# Mutations of an antibody Fv against a bacterial phosphotyrosine phosphatase domain

The starting design is an antibody Fv that sits across helices, a strand and adjoining loops of its target, a bacterial protein containing a phosphotyrosine protein phosphatase I domain.

Target: MSKLLFICSRNKWRSLTAETVLNGVDGHEVRSAGTEPQARVRVTEGHIGWADVIFVMEKKHLRRMQEKFPHALSEKRVICLYIPDEYEYMNADLIQLLQAAVIEYMR

Starting design: VH: QVQLVQSGAEVKKPGASVKVSCKAFGYTGTYDPIHWVRQAPGQGLEWVGWIFPIIGKTNYAQKFQGRVTMTRDTSISTAYMELSRLRSDDTAVYYCARERIVYNVIGIWGQGTMVTVSS VL: DIQMTQSPSSVSASVGDRVTIACRASESIYNNLNWYQQRPGKAPQLLIYAASRLQSGVPSRFSGSGSGTDFTLTINSLQPEDFATYYCQQNYENPSTFGGGTKLEIK

Predicted starting complex, target first:
């Protein structure tokens, strides 16, 4: 059972899909946020402190997170999923990618 | 356990192309990135590029843009690197290497493929 | 591109010695720094990831430290099997780049 935080740029599609599909599955708590000012929910230090593991969609999200929160992230595990900005909310292929990624993490 | 097995050594003339294969054993998924790294004789390691097999996305070092193509055939768990317009300074051992997505670090390397470019 | 500078390029040492190898990035890469060992005629093998985390199966005499631009690999109590070439690598952005290597030779 883990607290999982999923991050993309705007928290409208990729990371929000992760929250919707994965929250409560296998006892995991899942939240999502975005790195950009216009995000639906902007990432905060509170999100980072809450998370056991942070997943970002692309390396640019990791870079942005490290720029904004260098101290909060120094002891936190952050995993890049390499899921490009080519999917809308709840896209079936996106769901499969997210599920496959979490299964690999849990192995 | 995961093992990467590469195709055999190649000898090529300048101007030709080479295609190196990298077959994964003990790994049936398609979501771990495969990196290609080369090492010229007596030299250090040089990153060529990578492919994310599950969606076919690639990224190449600028030095190789326009000359390298990385592909995959997920049905046989095999990645490929093709380098065209070969020059003598492309002579190197070419490694494929697997990045576990959940660690984002290269942990498993193939045995290397020697590519020799000579007249 | 991020340039990685290793020093020294070679070092002679005896079994039992403590050896340090330095790696400098041309810009901050935070903790996105890996160390590899390469024995003659073999493929590289991962030693350290995220600047300081030991890969599974790596002896505790190896350690990594640093963040930002300056990183160190330390080998305490050198063993015969440790005579090899060591490379640092940044995985903060593509193209991923390696240091020039440090050849560790028996004295």
């Amino acid at each position: 059972m883990s607290k999982l935080l999923f991050i993309c740029s705007r928290n409208k599609w990729r990371s929000l899909t992760a929250e919707t599909v994965l929250n409560g599955v296998d006892g995991h708590e899942v939240r999502s946020a975005g790195t950009e000012p216009q995000a639906r929910v902007r990432v905060t230090e509170g999100h980072i402190g809450w998370a056991d593991v942070i997943f970002v969609m692309e390396k640019k999200h990791l870079r942005r997170m490290q720029e904004k929160f260098p101290h909060a992230l120094s002891e936190k595990r952050v995993i890049c999923l390499y899921i490009p900005d080519e999917y809308e909310y709840m896209n079936a292929d996106l769901i499969q990618l997210l599920q496959a990624a979490v299964i690999e993490y849990m192995r | 356990q995961v093992q990467l097995v590469q195709s055999g050594a190649e000898v090529k003339k300048p101007g030709a192309s080479v295609k190196v294969s990298c077959k994964a054993f003990g790994y049936t998924g398609t979501y771990d990135p495969i990196h290609w790294v080369r090492q010229a004789p007596g030299q250090g390691l040089e990153w060529v590029g990578w492919i994310f097999p599950i969606i076919g996305k690639t990224n190449y070092a600028q030095k190789f843009q326009g000359r390298v193509t990385m592909t995959r055939d997920t049905s046989i768990s095999t990645a490929y690197m093709e380098l065209s317009r070969l020059r003598s300074d492309d002579t190197a051992v070419y490694y494929c290497a697997r990045e576990r997505i959940v660690y984002n670090v290269i942990g498993i390397w193939g045995q290397g493929t020697m590519v020799t470019v000579s007249s | 591109d991020i340039q990685m500078t290793q020093s020294p390029s070679s070092v002679s040492a005896s079994v039992g010695d403590r050896v340090t190898i330095a790696c400098r990035a041309s810009e901050s890469i935070y903790n996105n720094l890996n160390w590899y060992q390469q024995r003659p005629g073999k493929a590289p093998q991962l030693l350290i990831y995220a600047a300081s985390r030991l890969q599974s199966g790596v002896p505790s005499r190896f350690s990594g430290s640093g963040s930002g631009t300056d990183f160190t690999l330390t080998i305490n109590s050198l063993q015969p099997e440790d005579f090899a070439t060591y490379y640092c690598q940044q995985n903060y952005e593509n193209p991923s780049t390696f240091g020039g290597g440090t050849k560790l030779e028996i004295k």

All structures and binding outcomes here are computed predictions, not measurements. Numbering is sequential along each chain. Antibody residues are marked heavy or light, and unmarked residues belong to the target.

The heavy chain surrounds Y82, reaches the helix bearing L97, E104 and Y105, and lays CDR-H3 along R77 to Y82. The light chain meets K59, R63 and Q66.

## 1. Heavy Y103N + N104L

Heavy Y103 rests against R77, and heavy N104 hydrogen-bonds to the C80 backbone. Replacing both is predicted to impair binding. The pose shifts, with heavy N103 pairing backbones with V78 and heavy L104 moving to K59 and L62. Leucine's inability to keep the C80 bond may contribute.

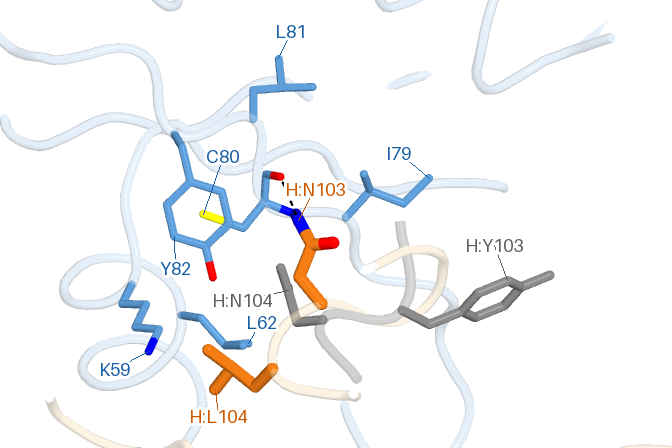
Heavy Y103N + N104L near K59, L62 and C80, with the old binder laid onto the new pose (old side chains gray, new orange, target blue). Dashes in these pictures mark polar contacts in a single prediction; the text goes by what most predictions agree on, which may be fewer bonds.

## 2. Heavy T30I + Y103F, light Y30F + E93W

Heavy T30 has no stable contact, heavy Y103 touches R77, light Y30 meets Q66, and light E93 grazes R63. The mutant gives a large predicted loss. It cannot be placed reliably on the target, so contacts offer no explanation.

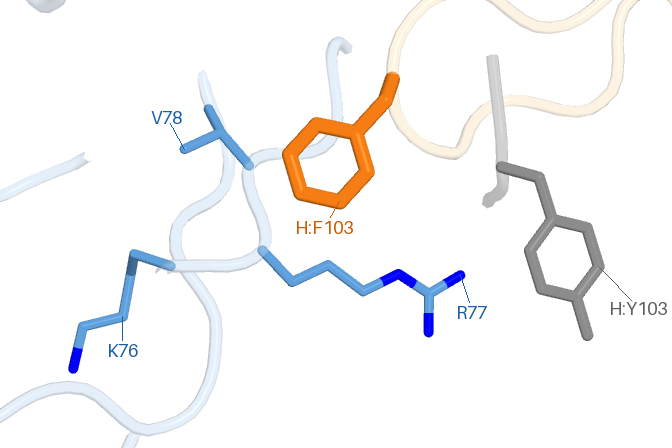
Heavy Y103F near K76, R77 and V78, with the mutant laid onto the earlier pose.

## 3. Light N91W

Light N91 hydrogen-bonds to K59 through its backbone. Tryptophan here is predicted to impair binding severely, and no dependable pose emerges. Since tryptophan has the same backbone, its bulk is the likelier problem.

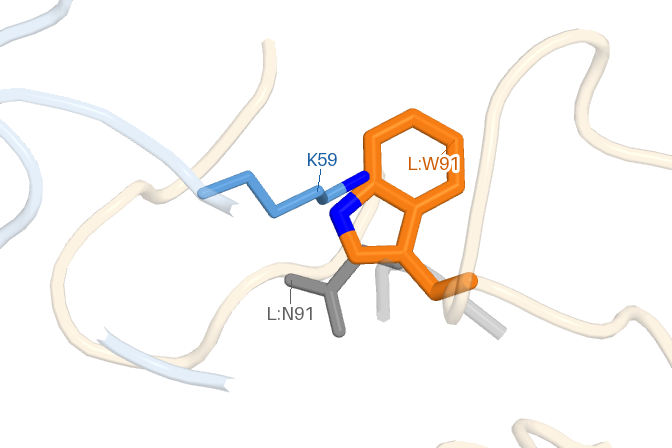
Light N91W beside K59.

## 4. Heavy N104Y

Heavy N104 lies against C80 and bonds to its backbone. A large predicted loss follows the change to tyrosine, and the pose becomes uncertain. Together with mutant 1, this suggests that the target's strand suits a small amide able to bond to its backbone.

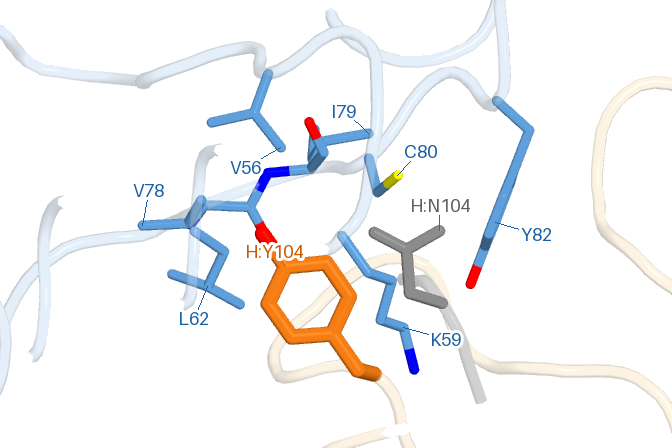
Heavy N104Y among K59, L62, V78 and C80.

## 5. Light Y92A

Light Y92 leans on R63 and bonds to it through the backbone. Trimming it to alanine yields a large predicted gain, making this the best design so far.

Light A92 still touches R63, which now forms a salt bridge with light E27 and a hydrogen bond with the light S28 backbone. Heavy Y31 also gains a bond to the L81 backbone. Removing the ring probably lets R63 reach polar partners in CDR-L1.

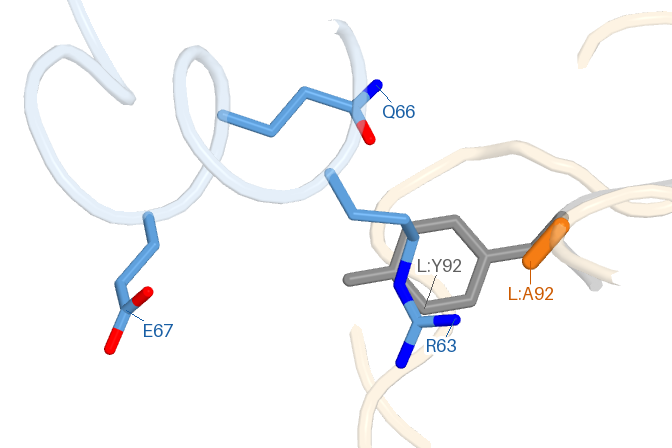
Light Y92A with R63, Q66 and E67.

## 6. Heavy D32I + P33L

Heavy D32 holds its negative charge near that of E104, while heavy P33 contacts Y82. The pair of mutations is predicted to improve binding and is carried forward.

Heavy I32 settles against E104 and Y105, heavy L33 keeps the Y82 contact, and heavy Y27 and heavy Y31 add packing along the helix. Exchanging charge repulsion for packing is a plausible cause, although neither mutation is tested alone.

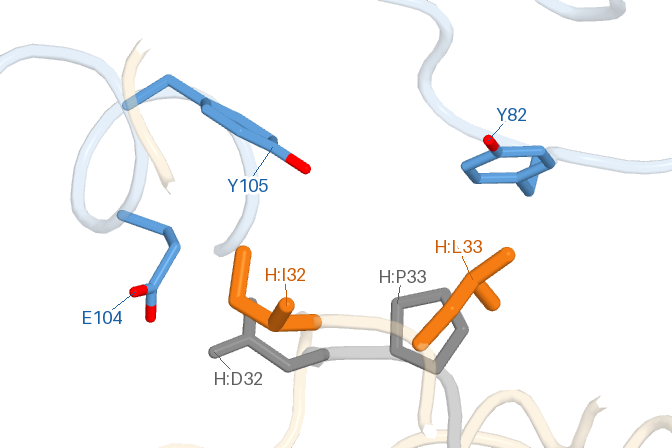
Heavy D32I + P33L with Y82, E104 and Y105.

## 7. Heavy I32L + I55H, light Y30Q + R53Q

Heavy I32 contacts E104 and Y105, and heavy I55 covers P84 and L97. Light Y30 lies on Q66 and E67, and light R53 bonds to the S74 backbone. The result is a large predicted loss.

Heavy H55 bonds to the Y82 backbone and light Q30 to R63. However, heavy L32 only grazes Y105, light Q53 has no partner, and heavy Y31 leaves L81 and L97. The new bonds apparently cannot repay the lost contacts.

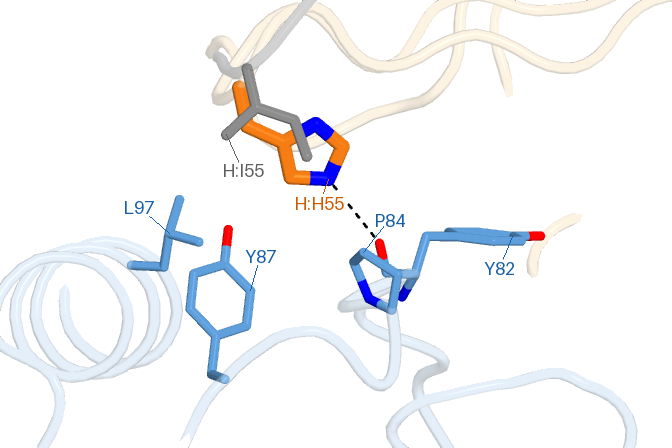
Heavy I55H with Y82, P84, Y87 and L97.

## 8. Heavy I32V

Heavy I32, which sits against E104 and Y105, is shortened by one carbon. This is predicted to impair binding. Valine makes no lasting contact, and the backbone of heavy I101 loses its bond to R77. Because leucine also packs poorly in mutant 7, both reach and shape seem to matter.

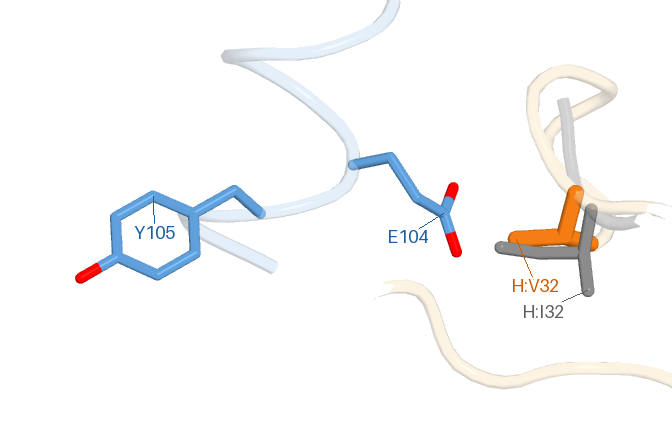
Heavy I32V beside E104 and Y105.

## 9. Heavy I101M + G107A, light E93L + N94D

Heavy I101 touches Y105 and bonds through its backbone to R77, and light E93 forms a salt bridge with R63. Heavy G107 and light N94 lack stable contacts. The combination brings a predicted gain and becomes the best design so far.

Heavy M101 reaches I79, A101, E104 and Y105, light L93 lies against R63, and heavy A107 stays off the target. New salt bridges join light D94 to K59 and heavy R98 to E104, while one between heavy K57 and E86 is lost. Flexible methionine in a largely nonpolar patch and an acid facing K59 may both help, but their effects are not separated.

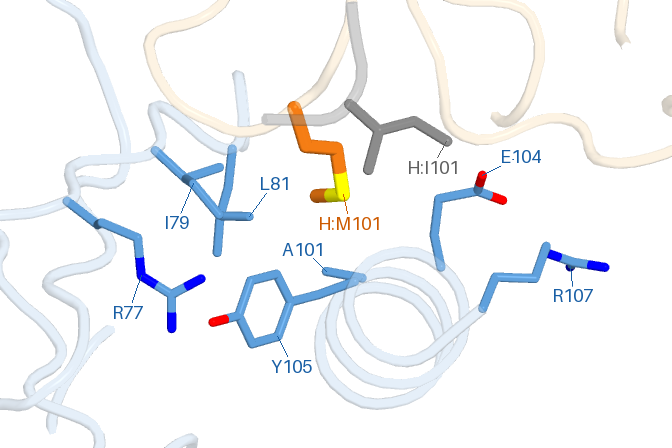
Heavy I101M among I79, A101, E104 and Y105.

## 10. Heavy Y103F, light I29V + N91D + D94E

Heavy Y103 now lies along K76 and R77 and bonds to the backbones of K76 and V78. Light I29 grazes R63, while light N91 and light D94 hold K59. These mutations produce a predicted loss.

Heavy F103 loses both bonds, light E94 makes no salt bridge, and heavy M101 leaves I79 and A101. Light V29 and light D91 keep the earlier contacts. The missing hydroxyl and the broken K59 pairing are reasonable suspects.

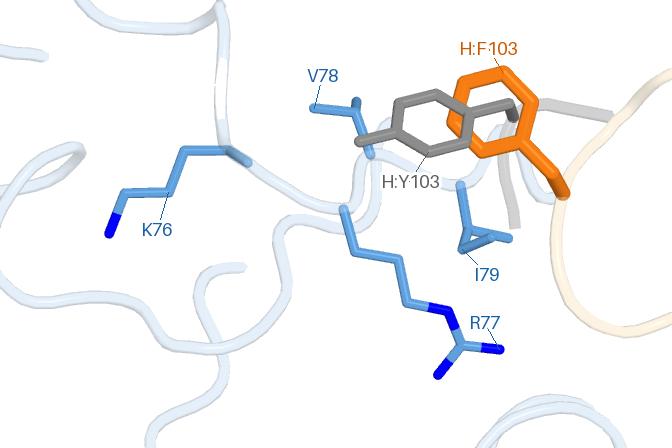
Heavy Y103F with K76, R77, V78 and I79.

## 11. Heavy T30N + F52L, light S52N + Q55E

Of these residues, only heavy F52 has a stable contact, with Y82. Predicted binding is essentially unchanged, and the mutant is not kept. Heavy L52 merely brushes L81 and Y82, and packing on P84 thins. A new bond from heavy Y27 to R107 may compensate.

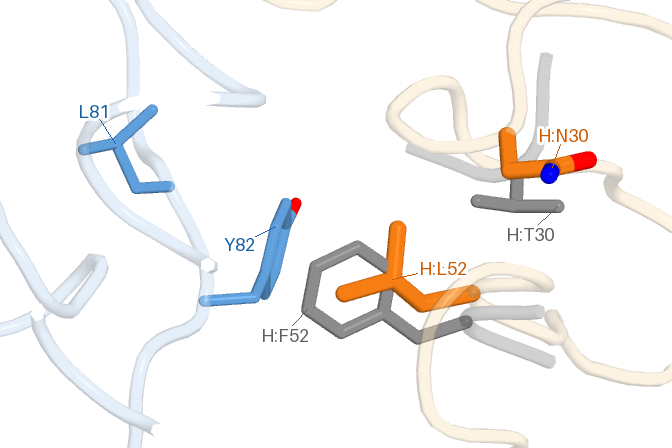
Heavy T30N + F52L with L81 and Y82.

## 12. Heavy Y103W

Heavy Y103, engaged with K76, R77 and V78, receives a larger ring. The mutation is predicted to be about neutral, so tyrosine stays. Tryptophan preserves the bonds to K76 and V78 and rests against L62 and V78. Its ring NH can presumably stand in for the hydroxyl as a donor.

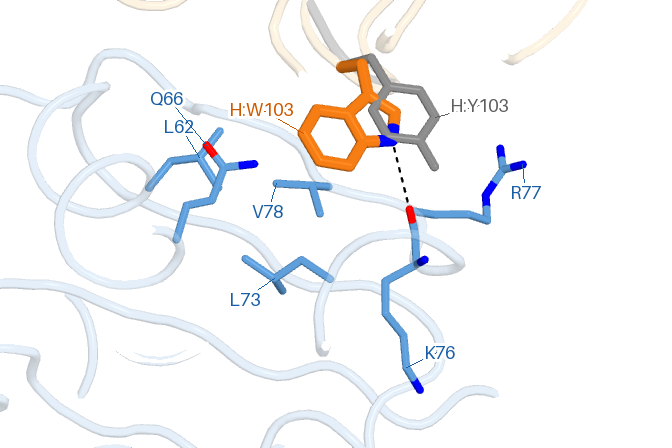
Heavy Y103W among L62, K76, R77 and V78.

## 13. Heavy L33D + F52L, light S28T + D94Y

Heavy L33 and heavy F52 both contact Y82, the light S28 backbone bonds to R63, and light D94 pairs with K59. This set is predicted to impair binding greatly. No reliable pose is available, but placing a charge in the packing around Y82 and removing the acidic partner of K59 could both be costly.

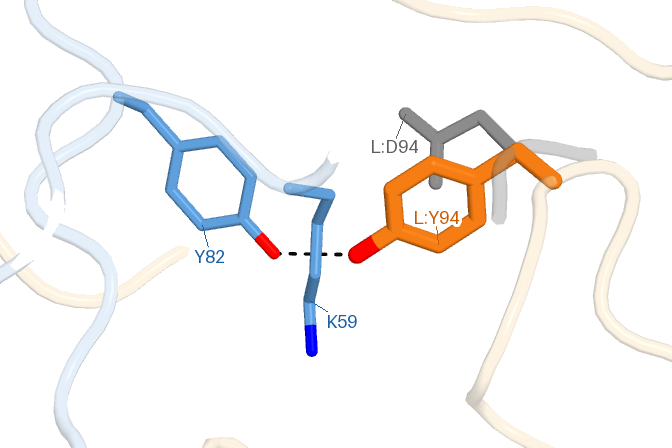
Light D94Y with K59 and Y82.

## 14. Heavy R98Q

Heavy R98 forms a salt bridge with E104. Glutamine leaves predicted binding about the same and is not adopted. It has no stable target contact, while heavy Y103 gains packing on V78. The bridge seems to add little, as is common for charge pairs that compete with water.

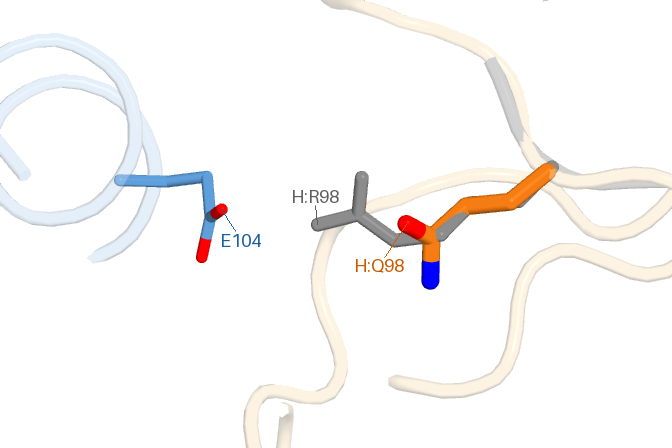
Heavy R98Q near E104.

## 15. Heavy Y103L

Heavy Y103 covers K76 and R77 and bonds to the K76 and V78 backbones. With leucine there is a predicted loss. Heavy L103 only skims R77 and V78, both bonds disappear, and heavy M101 leaves I79. Across the residues tried here, an aromatic ring with a hydrogen-bond donor appears to fit best.

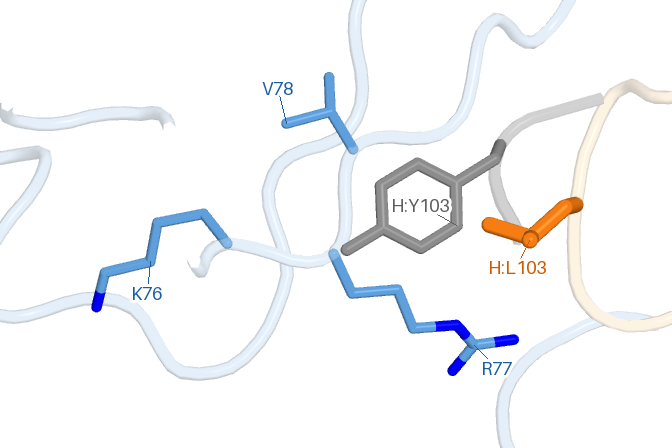
Heavy Y103L with K76, R77 and V78.

## The final design and what the target favors

Mutant 9 is the best overall, a large predicted gain over the start. It carries heavy D32I + P33L + I101M + G107A and light Y92A + E93L + N94D.

Final design: VH: QVQLVQSGAEVKKPGASVKVSCKAFGYTGTYILIHWVRQAPGQGLEWVGWIFPIIGKTNYAQKFQGRVTMTRDTSISTAYMELSRLRSDDTAVYYCARERMVYNVIAIWGQGTMVTVSS VL: DIQMTQSPSSVSASVGDRVTIACRASESIYNNLNWYQQRPGKAPQLLIYAASRLQSGVPSRFSGSGSGTDFTLTINSLQPEDFATYYCQQNALDPSTFGGGTKLEIK

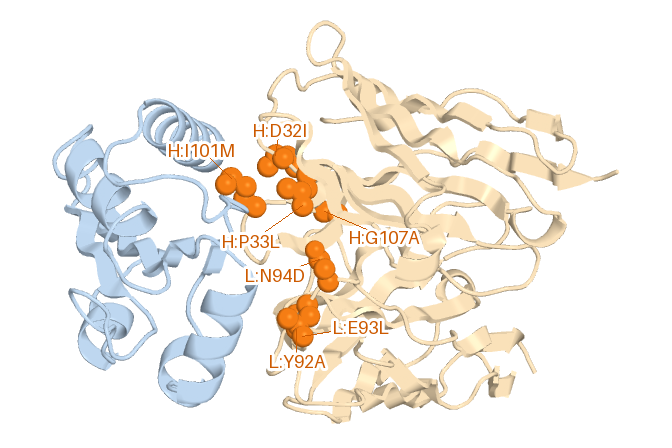
The final complex, with the target pale blue, the binder pale orange and side chains that differ from the start as orange spheres.

The predictions favor a heavy chain that brings nonpolar side chains to the helix from L97 to Y105, notably heavy Y31, heavy I32 and heavy M101. Around Y82 they favor packing by heavy L33 and heavy W50, with a hydrogen bond from heavy E99, while heavy F52 seems more open to change. The target backbone from K76 to C80 calls for polar partners: tyrosine or tryptophan at heavy 103 and asparagine at heavy 104.

On the light chain, the predictions favor acids facing the basic helix, with light E27 at R63 and light D94 at K59, and a small residue at light 92. They disfavor bulky rings at light 91 or heavy 104, valine at heavy 32 and leucine at heavy 103. Combined mutants also argue, less firmly, against acids at heavy 32 or 33 and against trading close packing for scattered hydrogen bonds.